# Antibody Fv mutations against a bacterial spore germination protein

The target was the bacterial spore germination immunoglobulin-like domain-containing protein from Bacillaceae.

Target sequence: MKKAFMIISTVFILSACGNQPDKASDPITETTHDVYANFQNVDIQLENNQAIITGNVNASNDEFYFQVEQEDHILKEEEKVTVDGEWSDFSFRIDITDEMKELDEVVIVKMYTKGEDGKIINPNYIPLDLKEV

Starting Fv, numbered sequentially along each chain: VH: QVQLVQSGAEVKKPGASVKVSCKASGYTFEDQYIHWVRQAPGQGLEWMGRIFIALGITKYAPRLQDRVTMTRDTSTSTVYMELSSLRSEDTAVYYCARPKNNKGGLAYWGQGTTVTVSS VL: DVVMTQSPLSLPVTLGQPASISCKSSQSLTASSGRTLLNWFQQRPGQSPRRLIYEASNRASGVPDRFSGSGSGTDFTLKISRVEAEDVGVYYCMQTRANPKTFGQGTRLEIK

Computed backbone of the complex, before any changes:
Amino acid sequence: MKKAFMIISTVFILSACGNQPDKASDPITETTHDVYANFQNVDIQLENNQAIITGNVNASNDEFYFQVEQEDHILKEEEKVTVDGEWSDFSFRIDITDEMKELDEVVIVKMYTKGEDGKIINPNYIPLDLKEV
Amino acid sequence: QVQLVQSGAEVKKPGASVKVSCKASGYTFEDQYIHWVRQAPGQGLEWMGRIFIALGITKYAPRLQDRVTMTRDTSTSTVYMELSSLRSEDTAVYYCARPKNNKGGLAYWGQGTTVTVSS
Amino acid sequence: DVVMTQSPLSLPVTLGQPASISCKSSQSLTASSGRTLLNWFQQRPGQSPRRLIYEASNRASGVPDRFSGSGSGTDFTLKISRVEAEDVGVYYCMQTRANPKTFGQGTRLEIK
């Protein structure tokens, strides 16, 4: 089993939206109904022509989405992943297609959540290393 | 509206380097692939390479890979293309271009940056 | 590298008449999904290229109905059903099936 260890490009800026608590006791002034999905320990295993993505997520709405892209194409349309609780384990699978391997372009798994306006929030980009499938 | 705005014209001597910028505006900055294509005077188009902005992952044309570097600054949604060891045959208009999802490559093009390499 | 060969390289056309441009690739541009990774561009004098056709036959947004693309595998055609004065320029095919991405040499369309 080959483990494709991905850079967790959880851009730390999702925690650095400029609302740094100066004191734990002082509420930040706005009732933020912040929508977020923070990812940790993301791991990728390639097995049986699938990429298996696992990790931990802290998602405000108990859900996040993923989509698979290769350059200018959406290879797998957005799919919801429902999670249960703070820093829940998650797991999802992506079928590895012949096209993914035949084009000399990186396959990107995008994980994110959505605000009420449908805007993508906290995107995390994971390149798949398909050379070892 | 999607716009790609490039830096201004440059005149360089052989052996120098040039760095051309391409600022993307509109929406969805980090999801973008930016390609660079050049066109020598009176000649056709030559693909130079591309960069995925979010991760800085690059692919270069083999003919240029030893001399070209593409970088990005995600805070300003700007991509840079640097070409080193310039020669007279590098005189060209340099374009940045980006695809549109599921609509094929290179849907949007910058205005072009003229680079002149003369002794 | 995939070689893209256009013909003709110079195409004088009478206003209102049809025009046809051929593009041939040195290898198939069809991916295993069935997608054909061939694009057409127009470059008017003094302007940046403009995408006309993607995936061999799909007209890009804002491109007039008189432009059409066809072909598969290695043989492709761009047609203009009725040439207008604003169609003057150079037309390029481009493959994105393999890296490096490559263009044809260009076909210069002129009004005679």

All structures and binding changes came from a model's prediction of each variant's interface, and none was measured.

## The loops beside target His73

VL p.Arg35Asn, in CDR-L1, ranked far worse than the starting design. The arginine had hydrogen-bonded to and lain against target His73 while forming a salt bridge with target Glu99. Asparagine held no lasting contact, and VL Ser32 and Arg97 each lost an interaction with target Glu102, so the damage may have extended beyond the mutated site.

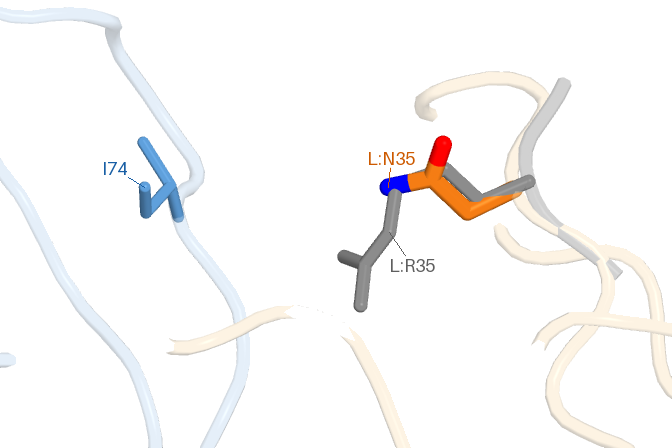
VL p.Arg35Asn near target Ile74, with the old side chain in gray, the new one in orange and the target in blue. In every panel, a dashed line is a polar contact in that particular model; the discussion ignores those that don't recur across predictions.

VH p.Tyr33Ser with VH p.Asn102Tyr came out behind the start. Serine gave up the tyrosine's packing and hydrogen bond with target Glu71. In CDR-H3, Tyr102 reached target Glu69, His73 and Lys110, but lost the asparagine's hydrogen bonds to the backbone of target Asp72 and Ile74. This mutant alone could not separate the two effects.

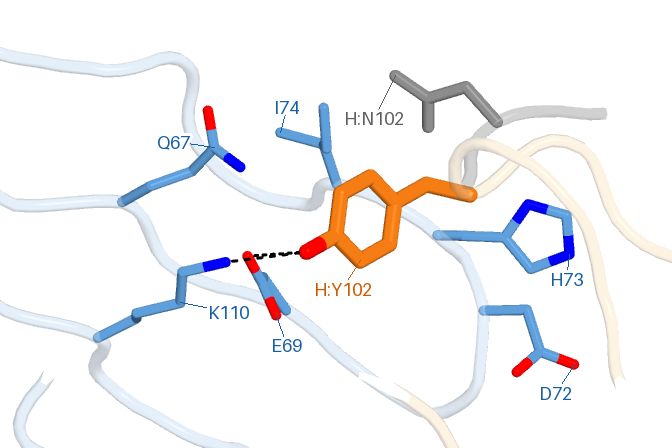
VH p.Asn102Tyr among target Glu69, Asp72, His73, Ile74 and Lys110.

## Around target Glu71, Asp104 and Glu105

VH p.Arg50Asn, in CDR-H2, ranked better and became the running best. A salt bridge to target Glu105 gave way to hydrogen bonds with both target Glu71 and Glu105. VH Ile57 also settled against target Val106, and VH Lys59 against target Glu105. A compact amide seemed to fit between these acids better than a long cation.

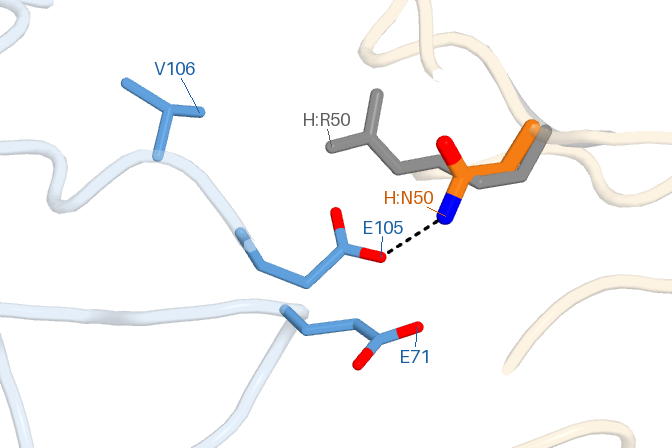
VH p.Arg50Asn with target Glu71, Glu105 and Val106.

Combining VH p.Lys59Val with VL p.Ser33Thr gave a mutant that ranked worse than the running best. Valine touched target Asp104 and Glu105 but could not replace the lysine's salt bridge to Asp104. VL Thr33 bonded to target Glu99 through its own backbone, while neighbouring CDR-L1 residues lost contacts with target Glu99 and Glu102. Either change could have been responsible.

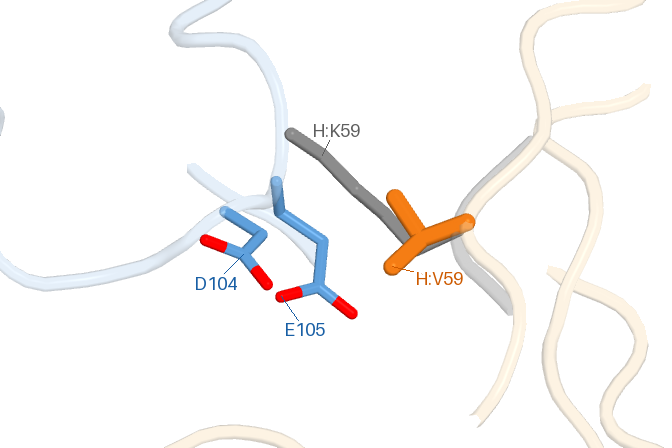
VH p.Lys59Val beside target Asp104 and Glu105.

The reversion VH p.Asn50Arg, paired with VH p.Gly104Asn, fell behind in the prediction. Arginine recovered its salt bridge but removed the hydrogen bond to target Glu71 and the packing gained by VH Ile57 and Lys59. VH position 104 only grazed the target with either residue. The result agreed with the earlier preference for VH Asn50, although a cost from replacing glycine remained possible.

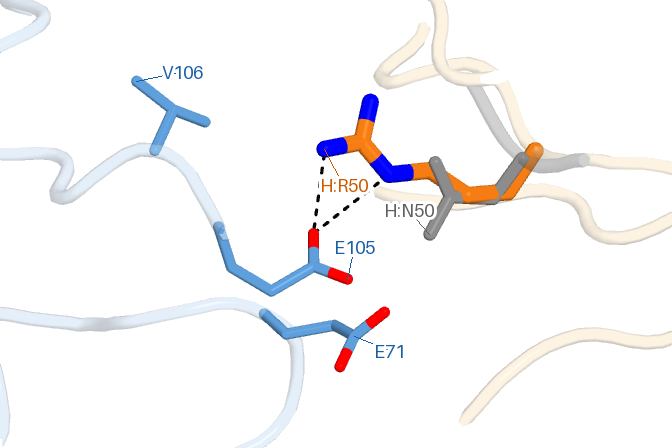
VH p.Asn50Arg with target Glu71, Glu105 and Val106.

VH p.Lys59Arg ranked worse. Arginine preserved the salt bridge to target Asp104 and the packing against target Glu105, and added a hydrogen bond to the Asp104 backbone. These contacts did not explain the decline.

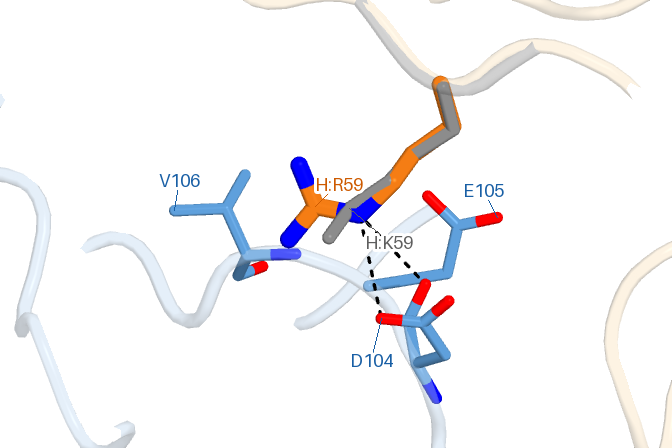
VH p.Lys59Arg next to target Asp104, Glu105 and Val106.

## Target Asp72 and the helix at Glu99

Together, VH p.Pro99Tyr and VL p.Ala31Val came out ahead, and both entered the running best. Each larger side chain kept its predecessor's partner: target Asp72 for VH Tyr99 in CDR-H3, and target Glu99 for VL Val31 in CDR-L1. VL Arg97 exchanged its salt bridge and packing with target Glu102 for a hydrogen bond to that residue's backbone. Fuller packing may have helped, but neither mutation was tested alone.

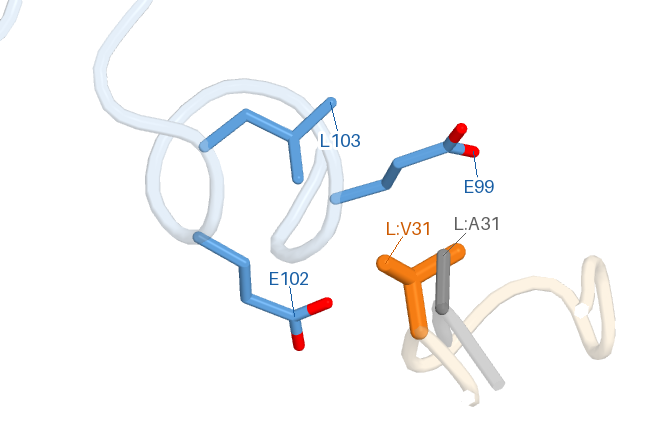
VL p.Ala31Val facing target Glu99, Glu102 and Leu103.

On its own, VH p.Tyr33Ser ranked about level with the running best and was not kept. This CDR-H1 position stopped packing against target Glu71, and VH Asn50 lost its bond to that acid. New hydrogen bonds from VH Tyr99 to target Glu71 and from VH Asn102 to target Asp72 perhaps compensated. This cast suspicion on VH p.Asn102Tyr in the earlier pair, though the background had since changed.

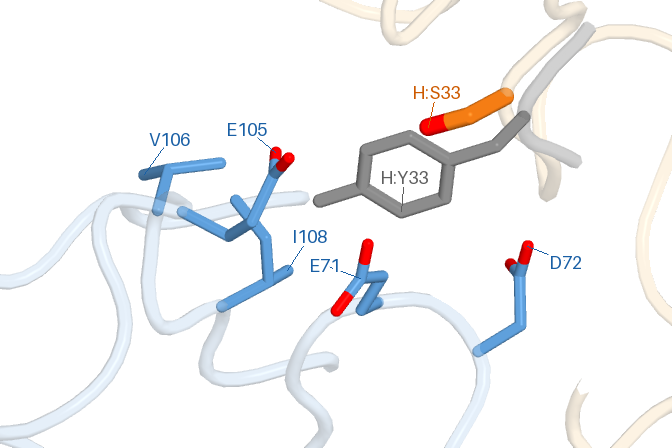
VH p.Tyr33Ser with target Glu71, Asp72, Glu105, Val106 and Ile108.

VL p.Val31Thr left the ranking essentially unchanged, so valine stayed. The similarly shaped threonine still rested against target Glu99, and its hydroxyl added a hydrogen bond there without evident benefit.

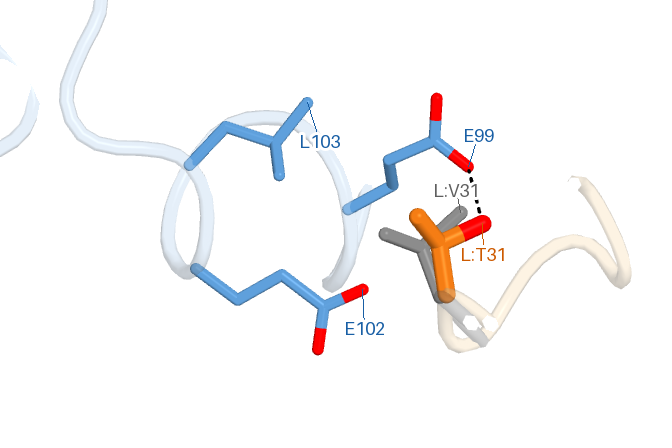
VL p.Val31Thr facing target Glu99, Glu102 and Leu103.

## The patch at target Tyr125 and Pro127

With VH p.Leu55Asp and VL p.Val31Thr together, the design ranked far worse. Leucine in CDR-H2 had covered target Tyr125 and Pro127, whereas aspartate found no stable partner. VH Ile57 also left target Val106, and VH Lys59 lost its salt bridge. Because the threonine alone had been neutral, the aspartate was the likely cause, plausibly by placing a charge against a nonpolar patch on an already acidic target.

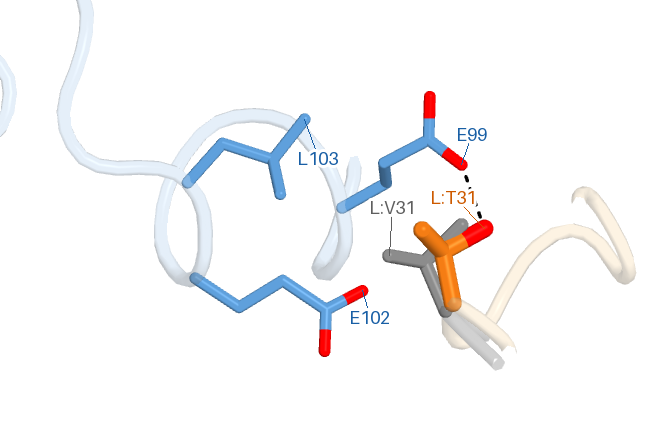
VL p.Val31Thr in the double mutant, with target Glu99, Glu102 and Leu103.

## CDR-L1 along the target helix

VL p.Arg35Thr came out roughly even with the running best and was not adopted. Like asparagine before it, threonine lost the contacts with target His73 and Glu99, so that loss alone could not explain the earlier large drop. Here VH Tyr99 and Gly105 gained hydrogen bonds to target Glu71 and Asp72, respectively. The different side chain or the newer background might have made the loss tolerable.

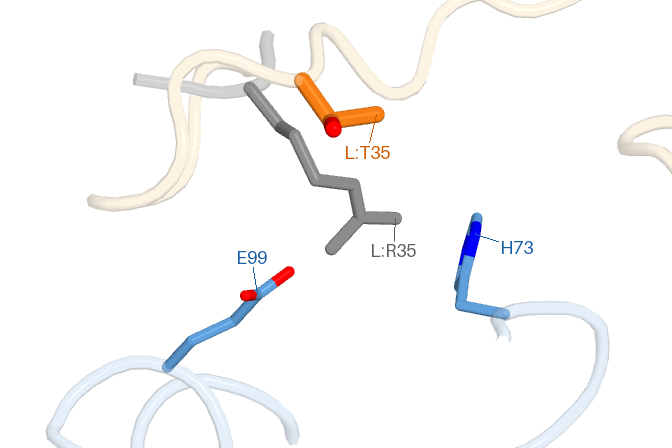
VL p.Arg35Thr near target His73 and Glu99.

VL p.Val31Ile ranked neither better nor worse, and valine again remained. Isoleucine lay against target Glu99 as valine had, suggesting room for extra bulk but no reward for it.

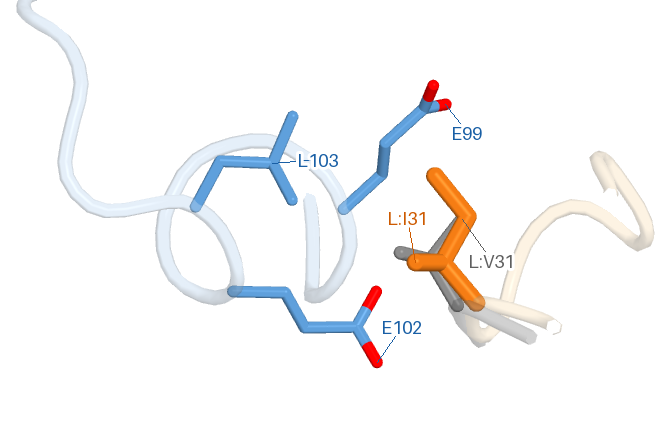
VL p.Val31Ile beside target Glu99, Glu102 and Leu103.

The prediction hardly moved for VL p.Ser32Ile, which was not carried forward. Isoleucine kept the backbone hydrogen bond to target Glu102 and replaced serine's other bonds with packing against target Asp98 and Glu102. VL Arg35 lost its salt bridge while CDR-H3 gained hydrogen bonds, and the exchanges apparently balanced.

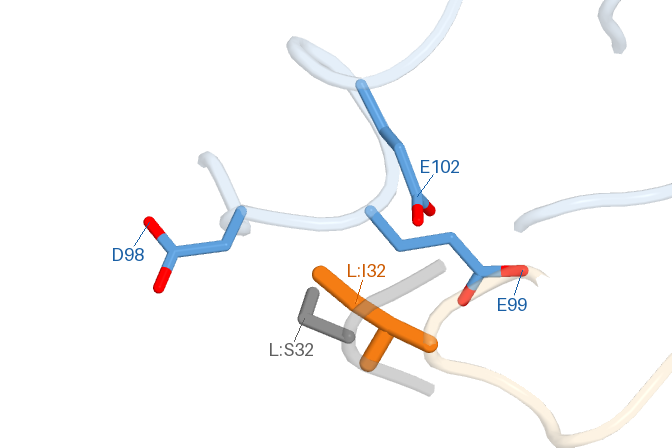
VL p.Ser32Ile with target Asp98, Glu99 and Glu102.

## CDR-H1 near target Glu69 and Asp72

VH p.Gln32Arg ranked better and became the running best. Glutamine had made no persistent contact, whereas arginine formed salt bridges with target Glu69 and Asp72. Alongside it, VH Asp31 gained a hydrogen bond to target Tyr125, and VH Tyr33 engaged target Asp72. Pairing with the acids probably outweighed the nearby positive charge of target Lys110.

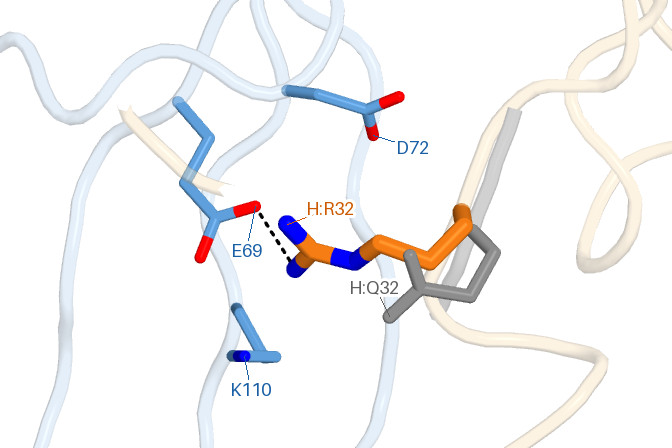
VH p.Gln32Arg among target Glu69, Asp72 and Lys110.

## The interface as a whole

The best design carried VH p.Gln32Arg, VH p.Arg50Asn, VH p.Pro99Tyr and VL p.Ala31Val. It ranked far better than the start, and its interface was predicted with confidence.

Final sequences: VH: QVQLVQSGAEVKKPGASVKVSCKASGYTFEDRYIHWVRQAPGQGLEWMGNIFIALGITKYAPRLQDRVTMTRDTSTSTVYMELSSLRSEDTAVYYCARYKNNKGGLAYWGQGTTVTVSS VL: DVVMTQSPLSLPVTLGQPASISCKSSQSLTVSSGRTLLNWFQQRPGQSPRRLIYEASNRASGVPDRFSGSGSGTDFTLKISRVEAEDVGVYYCMQTRANPKTFGQGTRLEIK

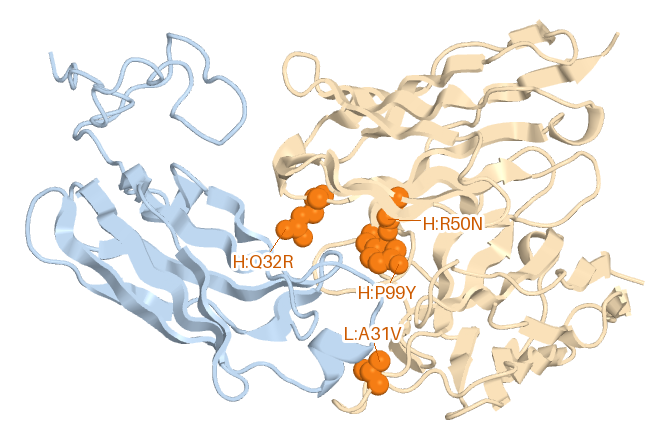
The final complex, with the target in pale blue, the binder in pale orange and the mutated side chains as orange spheres.

The predictions favored carefully placed cations and hydrogen-bond donors against this acidic surface: VH Arg32 at target Glu69 and Asp72, the small neutral VH Asn50 between target Glu71 and Glu105, and VH Lys59 at target Asp104. They also favored nonpolar cover for target Tyr125 and Pro127 from VH Leu55, and probably the backbone bonding of VH Asn102. VH Tyr99 and VL Val31 were favored as a pair, with threonine or isoleucine equally acceptable at VL 31. VH Phe52 on target Ile108 and Tyr125, and VL Lys101 at target Glu71 and Glu105, supported the modelled interface but were never varied.

The changes to avoid, by these predictions, were aspartate at VH 55, arginine at VH 50 or 59, and asparagine at VL 35, at least in the starting background. Neither positive charge nor an extra hydrogen bond was enough by itself to improve predicted binding.